# Minibinder design against 4a-hydroxytetrahydrobiopterin dehydratase

The target was 4a-hydroxytetrahydrobiopterin dehydratase from Cafeteria roenbergensis.

Target sequence: MAAAAAVDAVKSGASTLSDLACVPCTTSADSDLAVLSSADVAEMRKGISAAWDVVDHALERRFVAKNFQAALDALVGFGAVAEAAGHHPDLHITGFRNVTVRISTHGLRGKLSVNDFILASKLDGVPVVYSPKWARENPQLATGAADA

Starting binder sequence: GKITLELDMGLSSEEIAANLLKQLEKKGALLFSEQYFQEIKYMVEDYEDIEDVDKAARELSEDFEDFAASRGVTDVSFKKINSKRKKNN

All structures and rankings here were predictions, and none was checked by experiment.

## 1. E39N and D46E

The first mutant changed two residues in helix 2 of the parent (the best design so far, here the starting binder). E39 lay against target F96. D46 formed a salt bridge with target R97, a hydrogen bond to S131 and a backbone hydrogen bond with R136, while nestling against S131, P132 and K133.

The mutant ranked far lower, with no reliable placement on the target. Glutamate keeps the charge of aspartate but reaches farther, which may have spoiled a close fit, although E39N could also have been responsible.

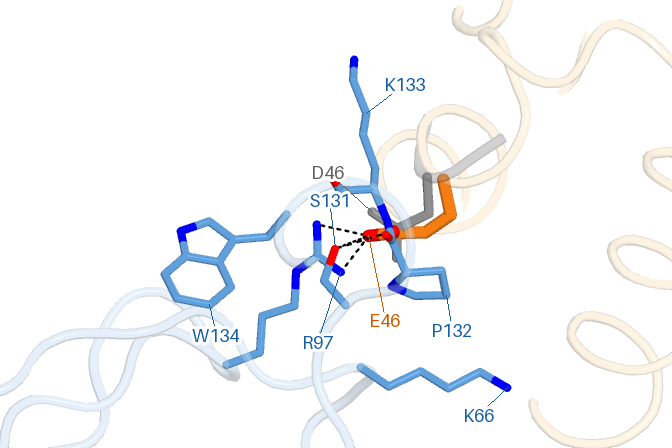
D46E near target K66, R97, S131, P132, K133 and W134, with the old side chain gray, the new one orange and target residues blue. Only one of the repeated predictions is pictured each time, with dashes for its possible hydrogen bonds; only those that persist from model to model count as bonds in the text.

## 2. D46S

Binder D46, the partner of target R97 and S131, was changed to serine on its own.

The modelled interface deteriorated sharply, leaving the binder's position uncertain. Serine can hydrogen bond, but it is shorter and uncharged, so losing the salt bridge was a likely cause.

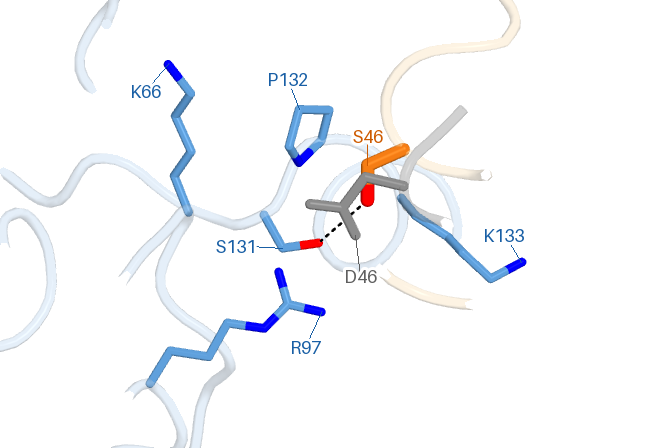
D46S among target K66, R97, S131, P132 and K133.

## 3. D46N

Asparagine replaced the same aspartate, putting an amide where a carboxylate had faced target R97.

This mutant ranked far below the parent and could not be docked with confidence. Because asparagine nearly matches aspartate in shape, the result pointed to a need for the carboxylate itself.

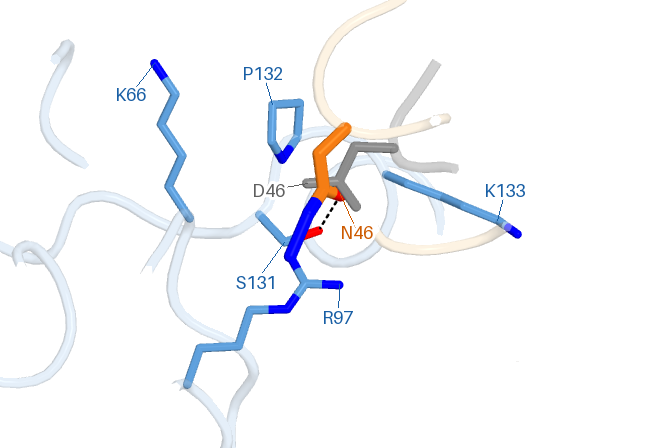
D46N with target K66, R97, S131, P132 and K133 around it.

## 4. Y47Q and D49A

Binder Y47, in helix 2, rested on target P132. D49, in the following loop, leaned on target K133 and formed a salt bridge with R136.

Together the changes ranked lower. Q47 only grazed target K66, A49 made no lasting contact, and the binder shifted. Its Y42 moved from target F96 to K133, M43 met F96, and E45 settled against K133, while D46 lost its K133 contact and its backbone hydrogen bond with R136. Removing a ring from the proline, an acid from the arginine, or both probably let the helix slip.

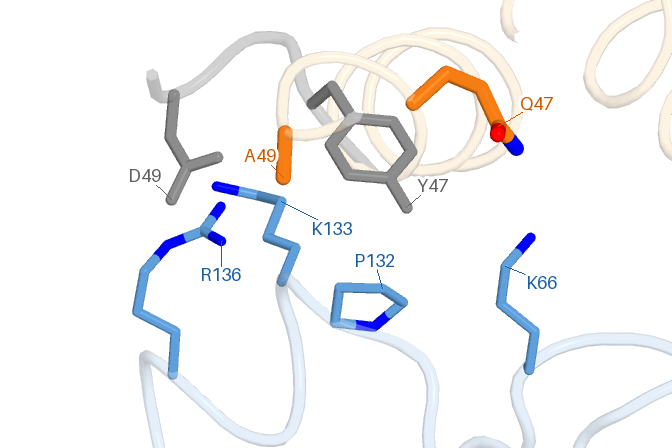
Y47Q and D49A beside target K66, P132, K133 and R136.

## 5. D63K

In helix 3, binder D63 formed a salt bridge with target K66, a loop residue. It became lysine.

A steep drop in rank followed, and no dependable complex emerged. The change set a positive charge opposite another, presumably turning attraction into repulsion.

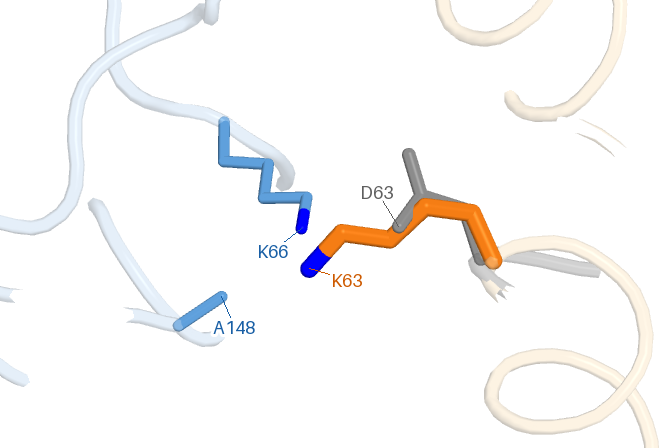
D63K overlaid on the parent's pose, with target K66 and A148.

## 6. E39L

Binder E39, which lay against the ring of target F96, was replaced with leucine.

The modelled interface deteriorated severely, and the binder had no well-defined placement. Leucine might seem a natural partner for phenylalanine, but this position may have needed a long, unbranched side chain with a polar tip.

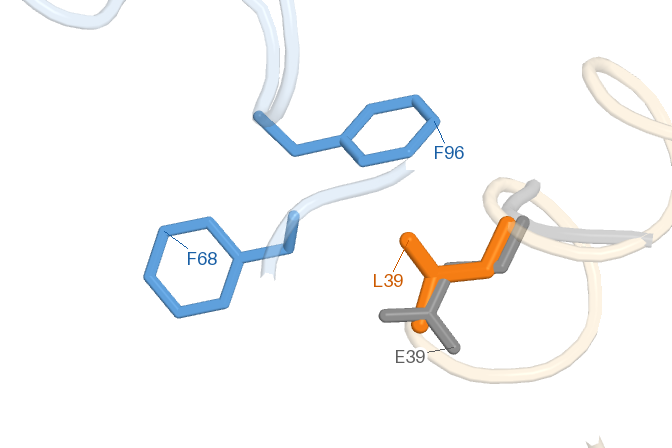
E39L superimposed on the parent's pose, near target F68 and F96.

## 7. R85K

R85, in a loop near the binder's C-terminus, had no persistent contact with the target and was changed to lysine.

The ranking was essentially unchanged, and the parent was kept. K85 also stayed clear of the target, so exchanging one positive side chain for another probably had little to disturb.

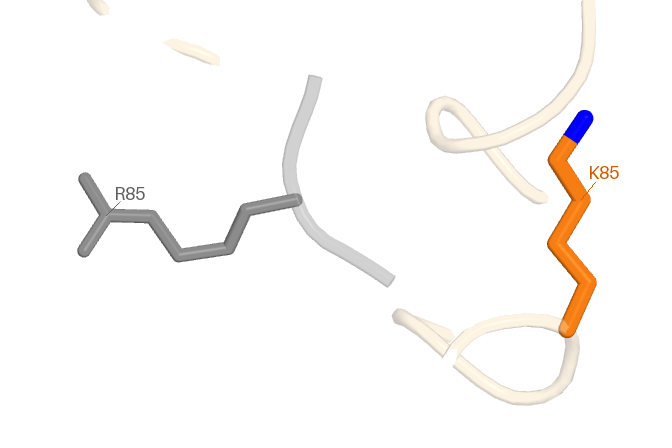
R85K with the old binder laid onto the new pose and no target residue close enough to draw.

## 8. D46Y

Tyrosine took the place of binder D46, which sat between target R97 and the S131 to K133 segment.

The mutant ranked much lower, without a trustworthy pose. Like serine and asparagine, tyrosine lacks the negative charge, and its large ring may also have crowded the site.

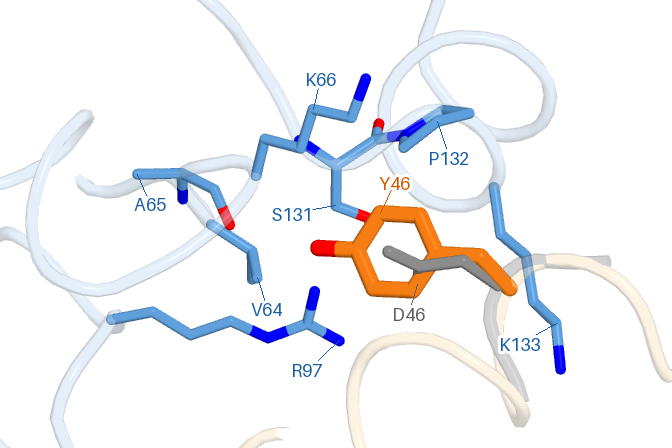
D46Y on the parent's pose, with target V64, A65, K66, R97, S131, P132 and K133.

## 9. E39R

This change reversed the charge of binder E39, the neighbour of target F96.

It ranked lower than the parent. R39 still lay against F96, and binder E48 gained a salt bridge with target K133, so the contacts did not explain the decline. Arginine's long, unbranched stem may have preserved packing that leucine could not, while its charge may have suited this lysine- and arginine-rich surface less well than glutamate's.

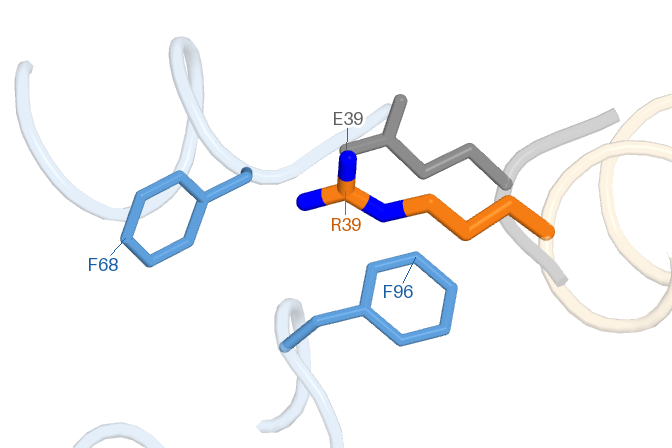
E39R next to target F68 and F96.

## 10. E45L and I50W

Binder E45, in helix 2, only brushed target K133, whereas I50, in the loop beyond, rested against R136. They became leucine and tryptophan.

The modelled interface deteriorated greatly, and the binder could not be placed reliably. Tryptophan may have been too bulky beside R136, or the acid near K133 may have mattered more than its light contact suggested. The paired changes left this open.

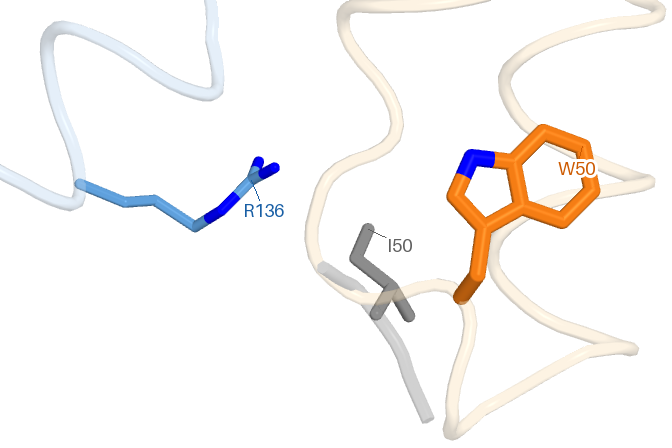
I50W overlaid on the parent's pose, beside target R136.

## 11. Y42W and D46K

Binder Y42, which lay on target F96 in the parent, was enlarged to tryptophan, and D46, paired with target R97, became lysine.

The pair ranked far lower and gave no credible docking arrangement. A lysine between target R97 and K133 would be expected to repel both. Since losing D46 alone had already been so costly, the mutant said little about tryptophan at 42.

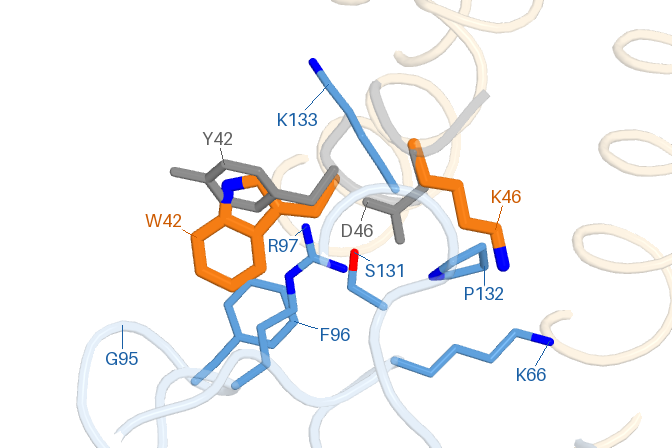
D46K and Y42W on the parent's pose, with target K66, G95, F96, R97, S131, P132 and K133.

## 12. Q38I

Q38, in the binder's helix 2, made no regular contact with the target. Isoleucine replaced it.

The rank fell a long way, and the pose became uncertain. No lost contact accounted for this. Isoleucine branches close to the backbone and may have disturbed the helix next to E39.

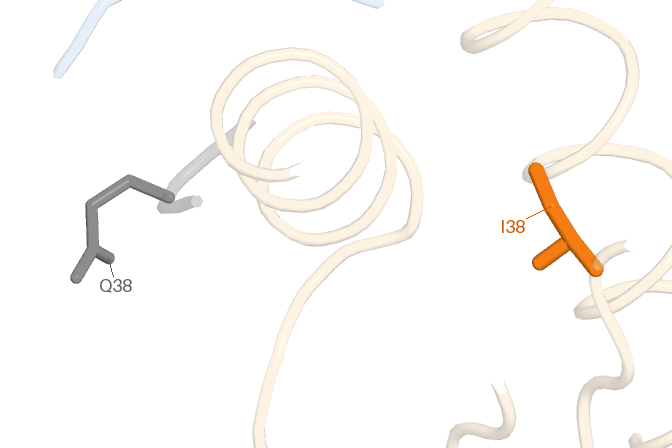
Q38I laid onto the parent's pose, with no target residue near enough to show.

## 13. I50A

Binder I50, the loop residue resting against target R136, was trimmed to alanine.

The modelled interface deteriorated. A50 no longer held contact with the target, and binder D49 lost its salt bridge with R136, although E48 gained one with K133. Isoleucine had probably helped to position the arginine for D49.

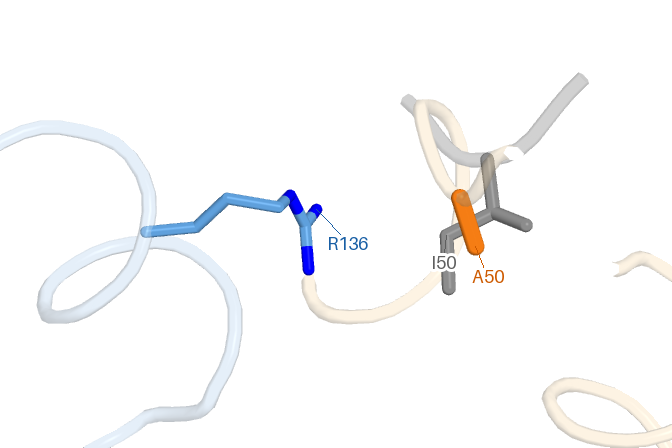
I50A opposite target R136.

## 14. Q38L

Leucine was placed at binder position 38, where the parent's glutamine had no sustained target contact.

This mutant ranked far lower, with no convincing placement. Leucine suits helices well, so branching near the backbone could not explain both changes at 38. Loss of the polar amide was a more consistent explanation, though the contacts offered no support for it.

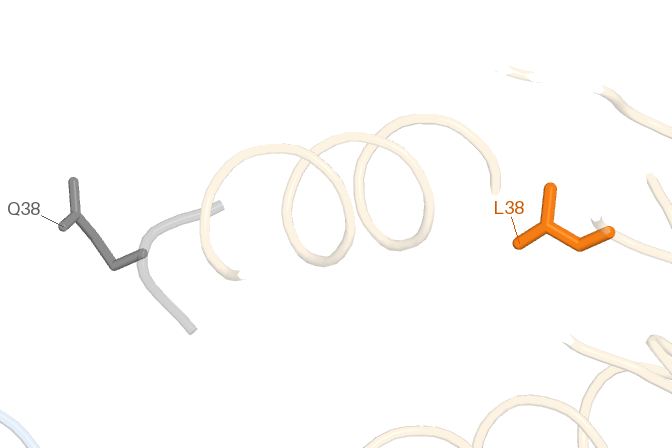
Q38L superimposed on the parent's pose, with no target residue within drawing range.

## 15. Q35F

Binder Q35, one helical turn before E39, made no stable contact with the target and was changed to phenylalanine.

The modelled interface improved, and this mutant became the parent. F35 reached target F68 and F96. Its ring probably extended the nonpolar contact along helix 2, covering aromatic surface that glutamine had left unused.

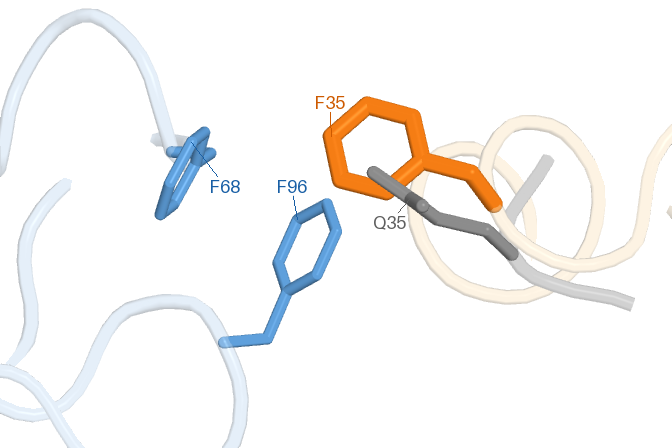
Q35F with target F68 and F96.

## 16. E48N

In the new parent, binder loop residue E48 had no consistent target partner. It became asparagine.

The mutant ranked about level with the parent and was not carried forward. N48 formed a hydrogen bond with target K133, but an exposed bond of this kind competes with water and probably added little.

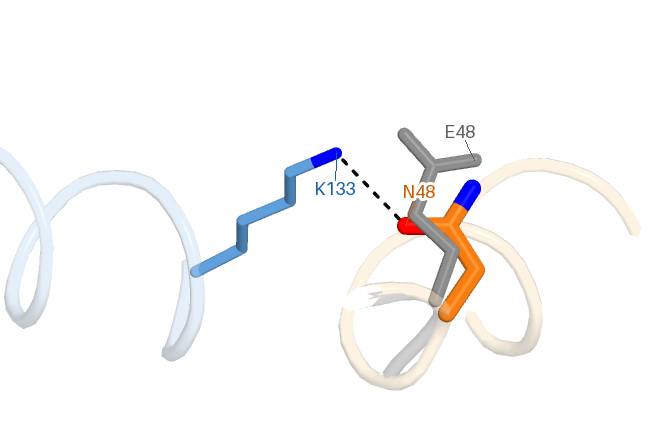
E48N alongside target K133.

## 17. E45L and D63Q

Two binder acids were neutralised: E45, which lightly touched target K133, and D63, which formed the salt bridge with K66.

The modelled interface deteriorated drastically, and no reliable pose remained. Loss of the K66 salt bridge would fit the D63K result. However, E45L had also appeared in mutant 10 and was never tested alone, so neither change could be singled out.

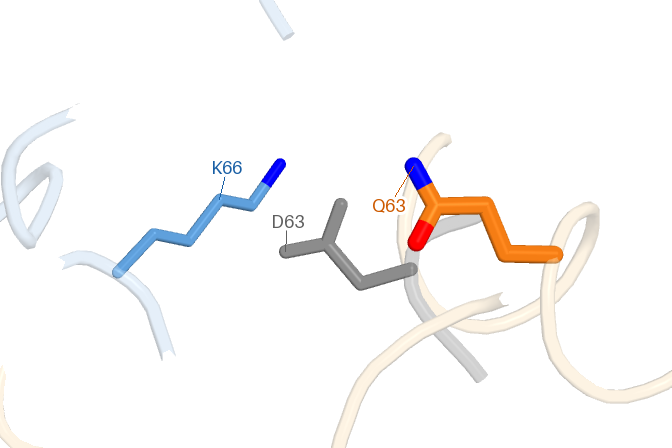
D63Q overlaid on the parent's pose, facing target K66.

## 18. M9L and E59L

Binder M9, in a loop, and E59, in helix 3, both became leucine. Neither had maintained contact with the target.

The mutant ranked higher and replaced the parent. Neither leucine engaged the target steadily, so the gain had no direct explanation in their contacts. One or both may have stabilised the binder's own fold.

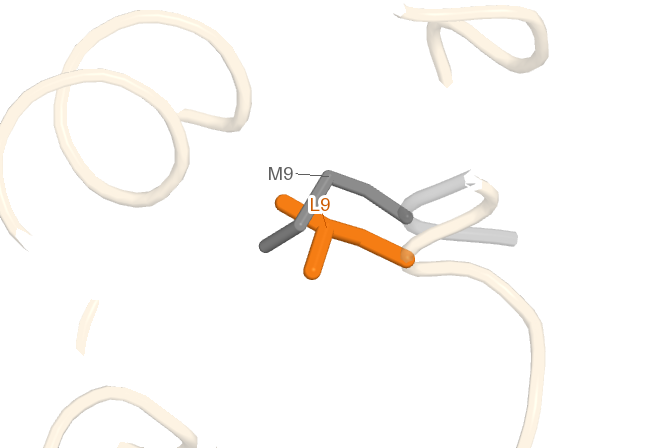
M9L, with no target residue close enough to be drawn.

## The final design

Mutant 18 was the best overall. It carried Q35F, M9L and E59L, ranked far higher than the starting binder, and had a confidently predicted interface.

Final binder sequence: GKITLELDLGLSSEEIAANLLKQLEKKGALLFSEFYFQEIKYMVEDYEDIEDVDKAARLLSEDFEDFAASRGVTDVSFKKINSKRKKNN

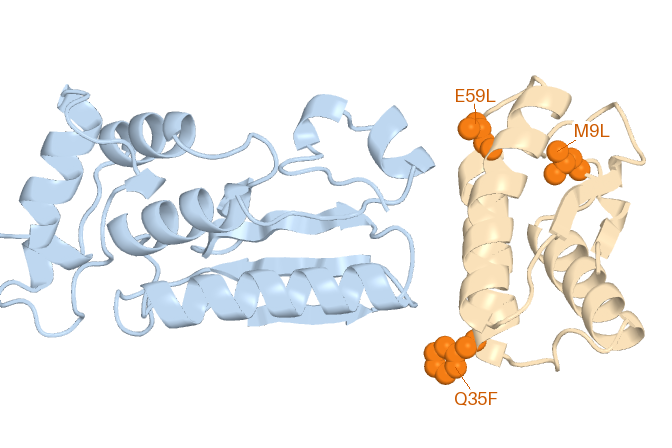
The whole final complex, with the target pale blue, the binder pale orange and side chains that differ from the start as orange spheres.

## What the target wants

The predictions favored a binder helix that covered target F96 and presented acids to the positive residues nearby. In the final model, binder F35, Q38, E39 and Y42 gathered around F96, with Y42 also touching R97, although F35 no longer held its contact with F68. An aromatic ring was favored at 35, whereas 38 and 39 did best with their original glutamine and glutamate.

The clearest preference was for aspartate at binder position 46, facing target R97 and S131. Every mutant that replaced it ranked far lower. The models also favored an acid at 63 for target K66 and a medium-sized hydrophobic side chain at 50 for R136. Binder Y47 on target P132 and D49 on R136 appeared worth keeping, though they were only changed together and D49 ended near the like-charged target E137.

The predictions argued against neutralising or reversing the acids at 46 and 63, placing branched hydrophobic residues at 38 or 39, and shrinking 50. Extra polar contacts from 48 to target K133 brought no evident benefit. The favored design kept the charged core intact, added a ring beside F96, and carried the leucine pair at 9 and 59 outside the contact surface.